Student: The target is a DUF1311 domain-containing protein from Pseudomonadota: MKRFIPVLFCLLAVPAQALDCRQASSTPDIEQCARMTQEKTEQQLNTVYRRVLKQVEAVSANPETEEQGALKKNFIEAQRLWVKFREADCRNVYSYWSGGTIRGTMYLGCMQSRAEQRIKELQQFVENQ

The starting binder is a nanobody, numbered sequentially along its chain: QVQLQQSGGGLVQAGGSLRLSCAASGRTSSVYTMGWFRQAPGKEREFVGGIYLSVGLTTYADSVRGRFTISRDDAKATVYLQMNSLKPEDTAVYYCATTGDKPTGFRPENMAIWGQGTQVTVSS

The two are predicted to dock like this:
Amino acid sequence: MKRFIPVLFCLLAVPAQALDCRQASSTPDIEQCARMTQEKTEQQLNTVYRRVLKQVEAVSANPETEEQGALKKNFIEAQRLWVKFREADCRNVYSYWSGGTIRGTMYLGCMQSRAEQRIKELQQFVENQ
Amino acid sequence: QVQLQQSGGGLVQAGGSLRLSCAASGRTSSVYTMGWFRQAPGKEREFVGGIYLSVGLTTYADSVRGRFTISRDDAKATVYLQMNSLKPEDTAVYYCATTGDKPTGFRPENMAIWGQGTQVTVSS
Repeated sequence: MKRFIPVLFCLLAVPAQALDCRQASSTPDIEQCARMTQEKTEQQLNTVYRRVLKQVEAVSANPETEEQGALKKNFIEAQRLWVKFREADCRNVYSYWSGGTIRGTMYLGCMQSRAEQRIKELQQFVENQ
Repeated sequence: QVQLQQSGGGLVQAGGSLRLSCAASGRTSSVYTMGWFRQAPGKEREFVGGIYLSVGLTTYADSVRGRFTISRDDAKATVYLQMNSLKPEDTAVYYCATTGDKPTGFRPENMAIWGQGTQVTVSS
């Protein structure tokens, strides 16, 4: 009698492979990498904005002029308008690429590029004072 | 000026489905993102998925990709989270949140406005 040893084929639950952005090649993976990079830049923008806003708040708290008293409000409004502008501008990029599979990556790239430029502008605001 | 009202949730068995709703009210024309987050007991709040409302681009955490789907009804200013193939690990309080007119993205620390939270419990 030949004894059949049942081969227990253990279906290893392959853990969801972590996305490696150095090797991303599919459109969904490239887009997710663009999202992660854009979100990292957004965090940097938020950090810089909050730091500059604190300096602006200090000026408006002890103003030497009426314009300095209004500076905080106007500074916050300028940033809100910039956010609105960026959304509209990058929506045009998304629409321009809407016939292709890379439109999400192009939108995220636009959002990131605008944030990088805004970081520089905010840093210059306090450096030129 | 923006409020988020959540609905849906509850108890479901593993493999089941639920749909969560997040209705925005107030100055919704300045709402550029809607994110879904969840917090299990003893854990930090984590990203589940989100939508860039100006373009309809959706994105998902790896743990839910393929099982969860975000959709919207612009007329009702409402975003939905359809959760399919639910697992016990999906048990958490689910929140919607938005950056409002602040910098975009889906990091919890960047969210300006949060919904009230909805319990989802997945039994095995």

Tutor: Every structure and every effect on binding here is a computed prediction, not a measurement.

Student: Is predicted binding lower or higher after the binder mutation L53W?

Tutor: Far lower. Leu53, in CDR2, has no steady contact with the target, yet with tryptophan the binder cannot be placed confidently. The contacts don't explain the loss. The starting design remains the incumbent, the best so far, on which the next trial builds.

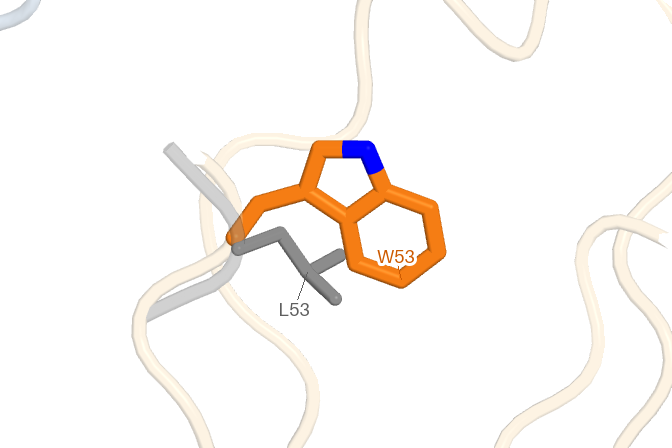
L53W laid onto the earlier pose, with the old side chain gray and the new one orange; target residues, blue in close-ups, are too distant to appear. In every panel, a dashed line is a polar contact in that particular model; the discussion ignores those that don't recur across predictions.

Student: What does Y52T do to the strength of the complex?

Tutor: It is predicted to weaken it. Tyr52 in CDR2 rests against the target's Tyr107 and Leu108, while the variant has no reliable pose. Threonine is probably too short to cover that hydrophobic patch.

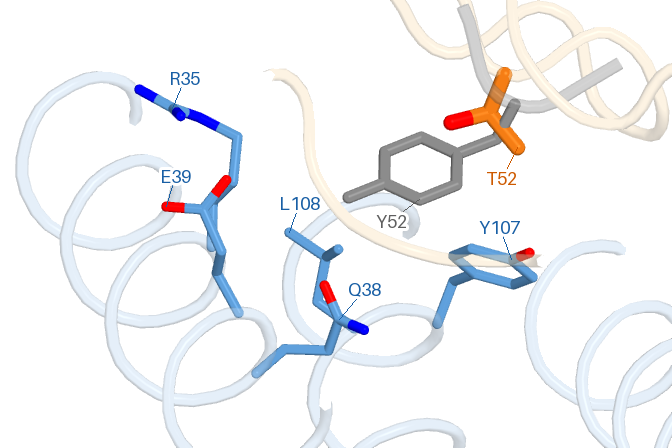
Y52T with target residues Arg35, Gln38, Glu39, Tyr107 and Leu108.

Student: Should V55I be considered a gain-of-binding variant?

Tutor: No, it loses predicted binding. Val55 in CDR2 nestles against the target's Arg91, Tyr94 and Tyr107. Isoleucine adds only one carbon, yet the placement becomes uncertain, which suggests there is little spare room.

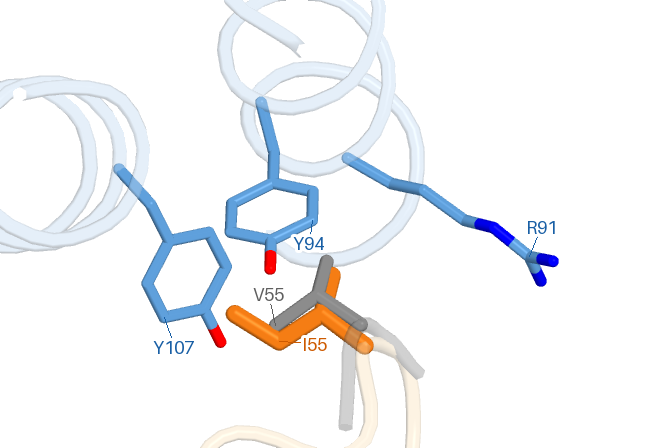
V55I with target residues Arg91, Tyr94 and Tyr107.

Student: Would a variant with V55L, T59D and D101Q be a stronger or a weaker candidate?

Tutor: Much weaker, the prediction suggests. Besides Val55, it replaces CDR2's Thr59, which hydrogen-bonds to target Arg35, and CDR3's Asp101, which forms a salt bridge with target Arg80. Neutral glutamine cannot keep that charge pair, but with three mutations and no trustworthy pose, the blame can't be divided.

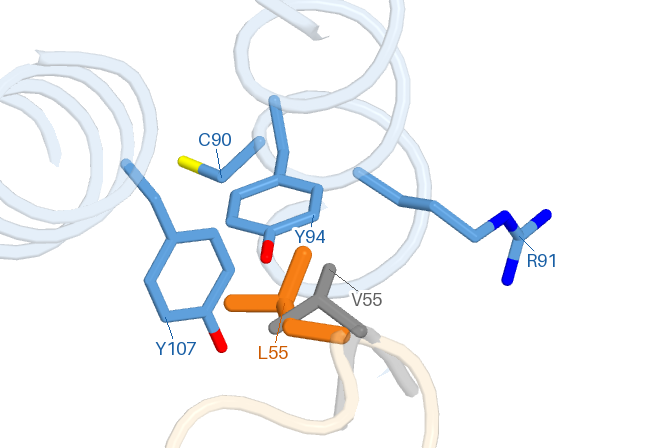
V55L laid onto the earlier pose, with target residues Cys90, Arg91, Tyr94 and Tyr107.

Student: What is the predicted outcome of K102N on complex formation?

Tutor: Complex formation is favoured, and this variant becomes the incumbent. Lys102 in CDR3 has no steady partner, whereas asparagine lightly touches the target's Tyr49, Gln79 and Val83. The binder's Pro103 also comes to rest on target Glu42. A short, neutral side chain may settle more easily near the target's positive Arg80.

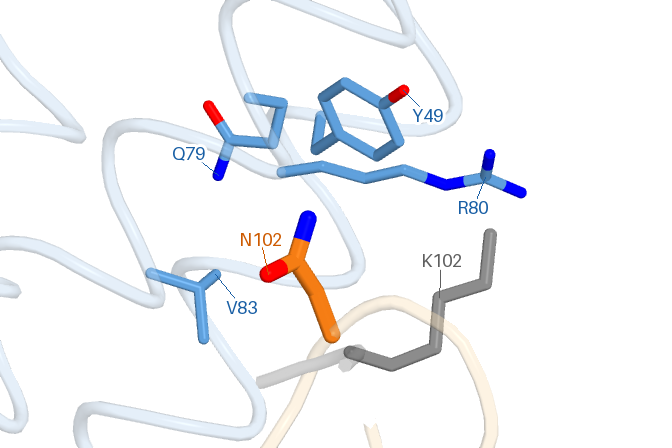
K102N with target residues Tyr49, Gln79, Arg80 and Val83.

Student: Is binding expected to be lower or higher after T104K?

Tutor: Much lower. In the incumbent, CDR3's Thr104 hydrogen-bonds to the target's Glu42 and Arg86 and lies against its Met111. No convincing pose emerges with lysine, whose long, charged chain probably fits poorly where a small hydroxyl links two polar partners.

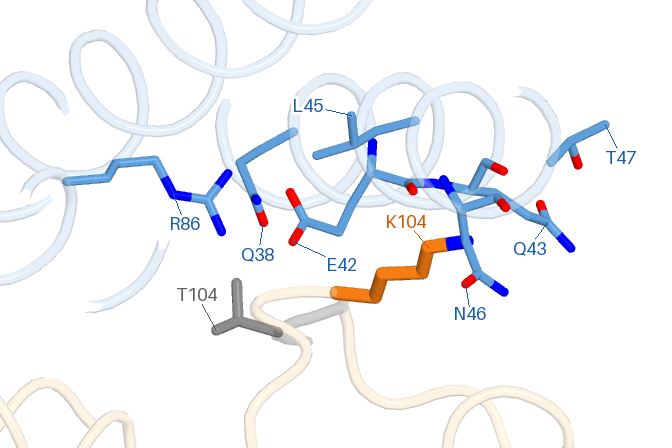
T104K laid onto the earlier pose, with target residues including Gln38, Glu42, Asn46 and Arg86.

Student: What do V55M, T58I and R107S together do to the strength of the complex?

Tutor: They are predicted to weaken it greatly. Val55 is again replaced by something longer. Thr58 in CDR2 only grazes target Glu31, while Arg107 in CDR3 hydrogen-bonds to target Gln43, which serine may not reach. The variant's placement is uncertain, and no single cause can be picked out.

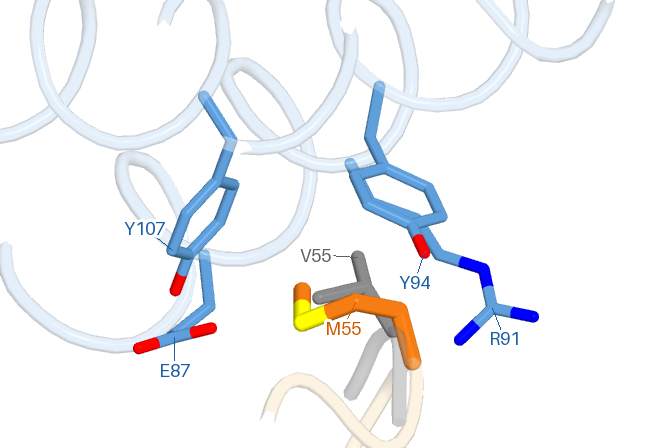
V55M with target residues Glu87, Arg91, Tyr94 and Tyr107.

Student: Should V55L alone be considered a gain-of-binding variant?

Tutor: No, predicted binding falls sharply, and no dependable pose remains. Leucine is as greasy as valine but reaches farther and branches differently. Taken with isoleucine, this suggests that the site formed by the target's Arg91, Tyr94 and Tyr107 selects for size and shape.

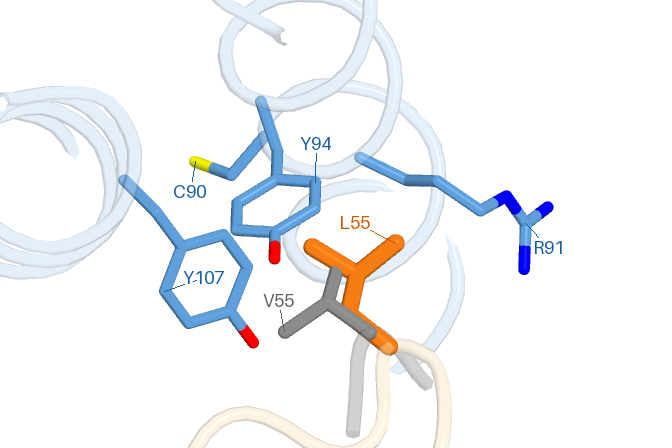
V55L with target residues Cys90, Arg91, Tyr94 and Tyr107.

Student: Would T59I, D101N and R107N make a stronger or a weaker candidate?

Tutor: A far weaker one, by prediction. The original residues engage the target's Arg35, Arg80 and Gln43, respectively, and the variant cannot be positioned reliably. Asparagine keeps Asp101's size but removes its charge, so the salt bridge is a plausible cause, though this trial doesn't isolate it.

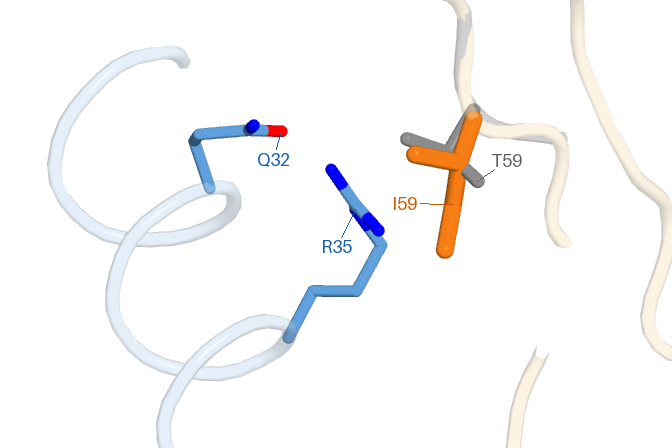
T59I laid onto the earlier pose, with target residues Gln32 and Arg35.

Student: Predict the outcome of L53W, P103I and R107K on complex formation.

Tutor: It is predicted to be favoured, so all three join K102N in the incumbent. In CDR3, Pro103 lies against the target's Glu42 and Asn46, whereas isoleucine covers its Asn46, Tyr49 and Arg50. Lys107 only brushes target Gln43, losing arginine's hydrogen bond, and Trp53 has no steady contact.

Elsewhere, the binder's Asn102 gains a hydrogen bond to target Tyr49 and Val55 a backbone one to target Tyr94, while Thr104 loses its backbone bond to target Glu42 and its contact with target Met111. Isoleucine's larger nonpolar surface is a tempting explanation, but it isn't tested alone. Notice that L53W, harmful earlier, is tolerated in this company.

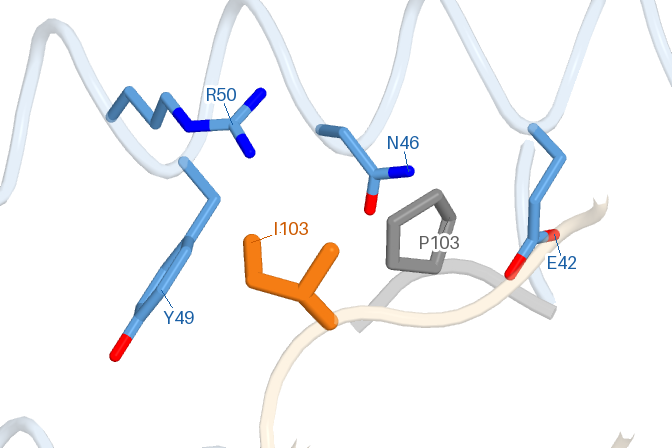
P103I with target residues Glu42, Asn46, Tyr49 and Arg50.

Student: Is modelled binding lower or higher after I103Y?

Tutor: Far lower. Ile103's fit against the target's Asn46, Tyr49 and Arg50 gives way to an uncertain pose. A large, rigid ring is probably too much for that spot on the helix.

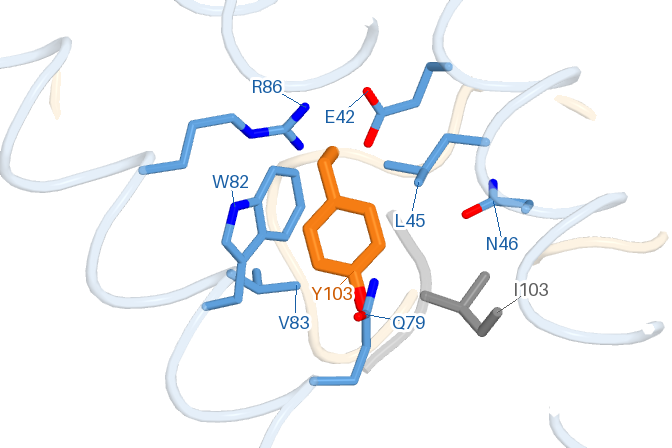
I103Y laid onto the earlier pose, with target residues including Glu42, Asn46, Trp82 and Arg86.

Student: What does E109D do to the strength of the complex?

Tutor: Nothing notable is predicted, so the incumbent stays. Glu109 in CDR3 hydrogen-bonds to target Gln43, while the shorter aspartate merely skims target Arg50. The binder also loses Val55's backbone bond to target Tyr94 and Thr104's contact with target Val83. These interactions seem dispensable here.

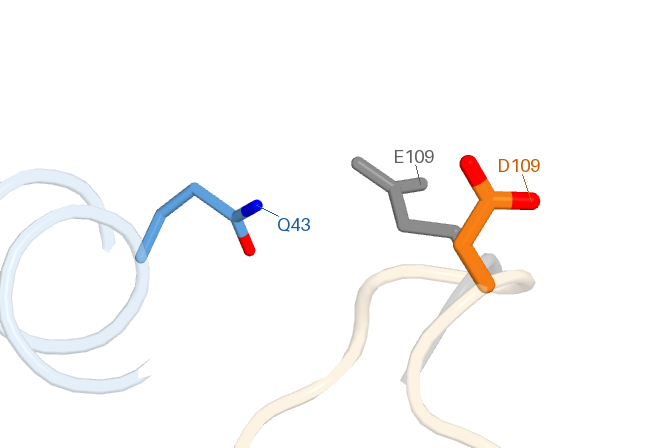
E109D with target residue Gln43.

Student: Should G105D count as a gain-of-binding variant?

Tutor: No, it is expected to lose binding. Gly105 in CDR3 just reaches target Glu42, and aspartate brings a negative charge near both that residue and target Glu39. The binder's Asn102 and Ile103 also stop packing against target Tyr49. Charge repulsion or the loss of glycine's flexibility may shift the loop.

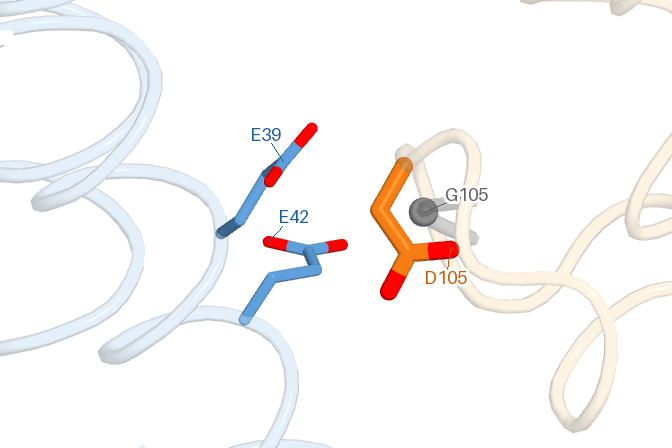
G105D with target residues Glu39 and Glu42.

Student: Would a variant with T59D, T104A and E109I be a stronger or a weaker candidate?

Tutor: Much weaker, it seems from the prediction. Asp59 gains a salt bridge to target Arg35 but sits near the like-charged target Glu39. Ala104 keeps a backbone bond to target Asn46 but loses threonine's hydrogen bonds to the target's Glu42 and Arg86. Ile109 gives up the bond to target Gln43. The missing hydroxyl at 104 may matter, although the three effects can't be separated.

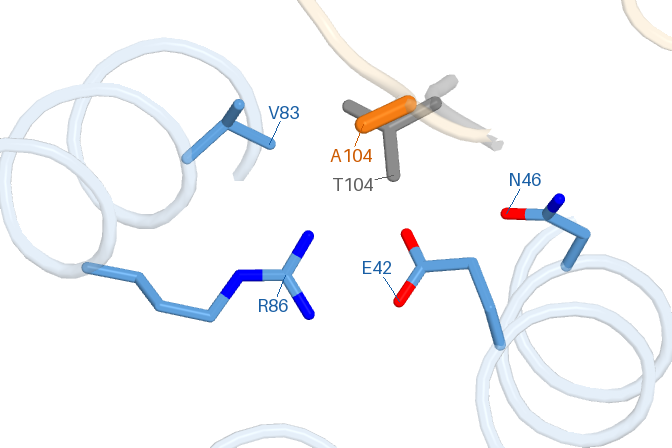
T104A with target residues Glu42, Asn46, Val83 and Arg86.

Student: How is T104R predicted to affect complex formation?

Tutor: Formation is strongly disfavoured. Arginine lies against the target's Glu42 and Val83 and keeps the backbone bond to its Asn46, but the hydrogen bonds to its Glu42 and Arg86 disappear. As with lysine, a nearby acid apparently isn't enough to make a long, positive side chain welcome.

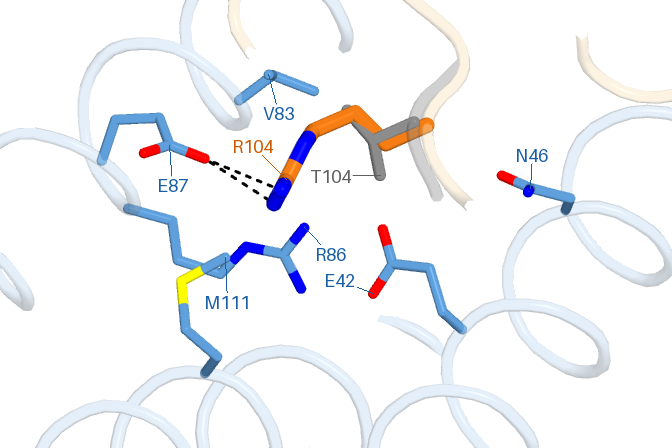
T104R with target residues including Glu42, Asn46, Val83 and Arg86.

Student: Is computed binding lower or higher after N102R?

Tutor: Much lower. Asn102 hydrogen-bonds to target Tyr49 and rests against target Gln79, whereas arginine leaves the pose unresolved. Both lysine and arginine do worse than asparagine, so length, positive charge or both seem unsuitable here.

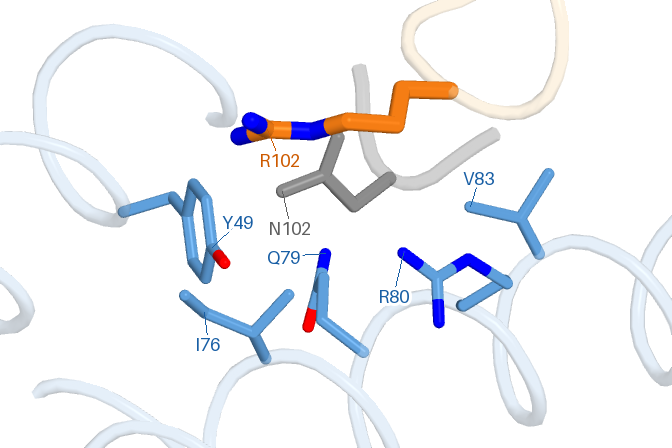
N102R with target residues Tyr49, Ile76, Gln79, Arg80 and Val83.

Student: What does F106P do to the strength of the complex?

Tutor: It greatly weakens the modelled complex. Phe106 in CDR3 makes only glancing contact with target Glu39, and proline actually packs against it, while Val55 loses its backbone bond to target Tyr94. That hardly explains so large a loss. Proline's rigid backbone and missing amide hydrogen may disturb the loop.

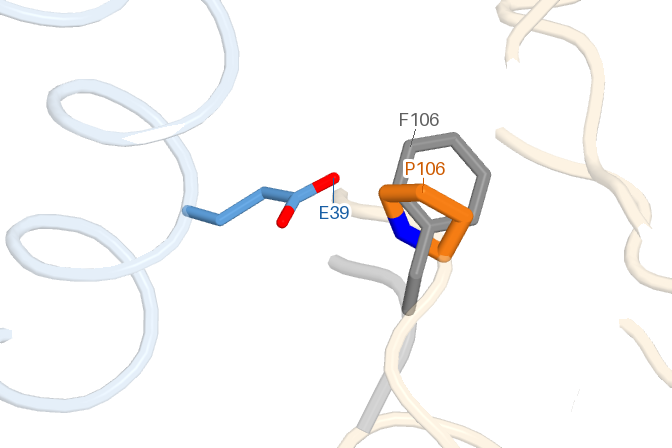
F106P with target residue Glu39.

Student: Should T59V be considered a gain-of-binding variant?

Tutor: Yes, it gains predicted binding and becomes the incumbent. Valine swaps threonine's hydroxyl for a methyl and still leans on target Arg35, perhaps suiting the nonpolar stem of that side chain. The binder's framework residues Tyr60, Asp62 and Arg65 now engage target Gln32, the first two through hydrogen bonds. This wider footprint may outweigh the loss of Val55's backbone bond to target Tyr94.

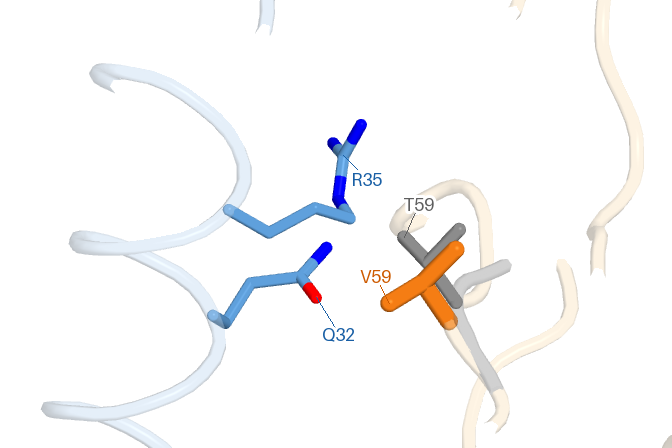
T59V with target residues Gln32 and Arg35.

Student: Which design is best overall?

Tutor: The one carrying L53W, T59V, K102N, P103I and R107K. It is predicted to bind far better than the start, with moderate confidence in its interface: QVQLQQSGGGLVQAGGSLRLSCAASGRTSSVYTMGWFRQAPGKEREFVGGIYWSVGLTVYADSVRGRFTISRDDAKATVYLQMNSLKPEDTAVYYCATTGDNITGFKPENMAIWGQGTQVTVSS

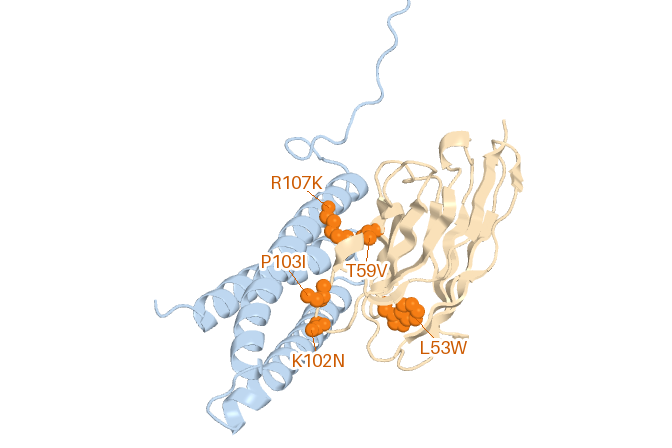
The whole final complex, with the target pale blue, the binder pale orange and the side chains that differ from the start as orange spheres.

Student: What does this target want from a binder?

Tutor: The predictions favour a close fit of CDR2 and CDR3 against its helices. In CDR2, that means an aromatic Tyr52 on the target's Tyr107 and Leu108, a compact Val55 against its Arg91, Tyr94 and Tyr107, and a small, nonpolar Val59 on its Arg35, with the framework reaching its Gln32.

In CDR3, they favour a short, neutral Asn102 beside target Tyr49 and a small, hydrogen-bonding Thr104 beside target Glu42. An aliphatic Ile103 and an acidic Asp101, paired with target Arg80, also look useful, though that evidence comes largely from combined mutations.

The predictions argue against threonine at binder position 52, longer side chains at 55, long positive ones at 102 or 104, tyrosine at 103, aspartate at 105 and proline at 106.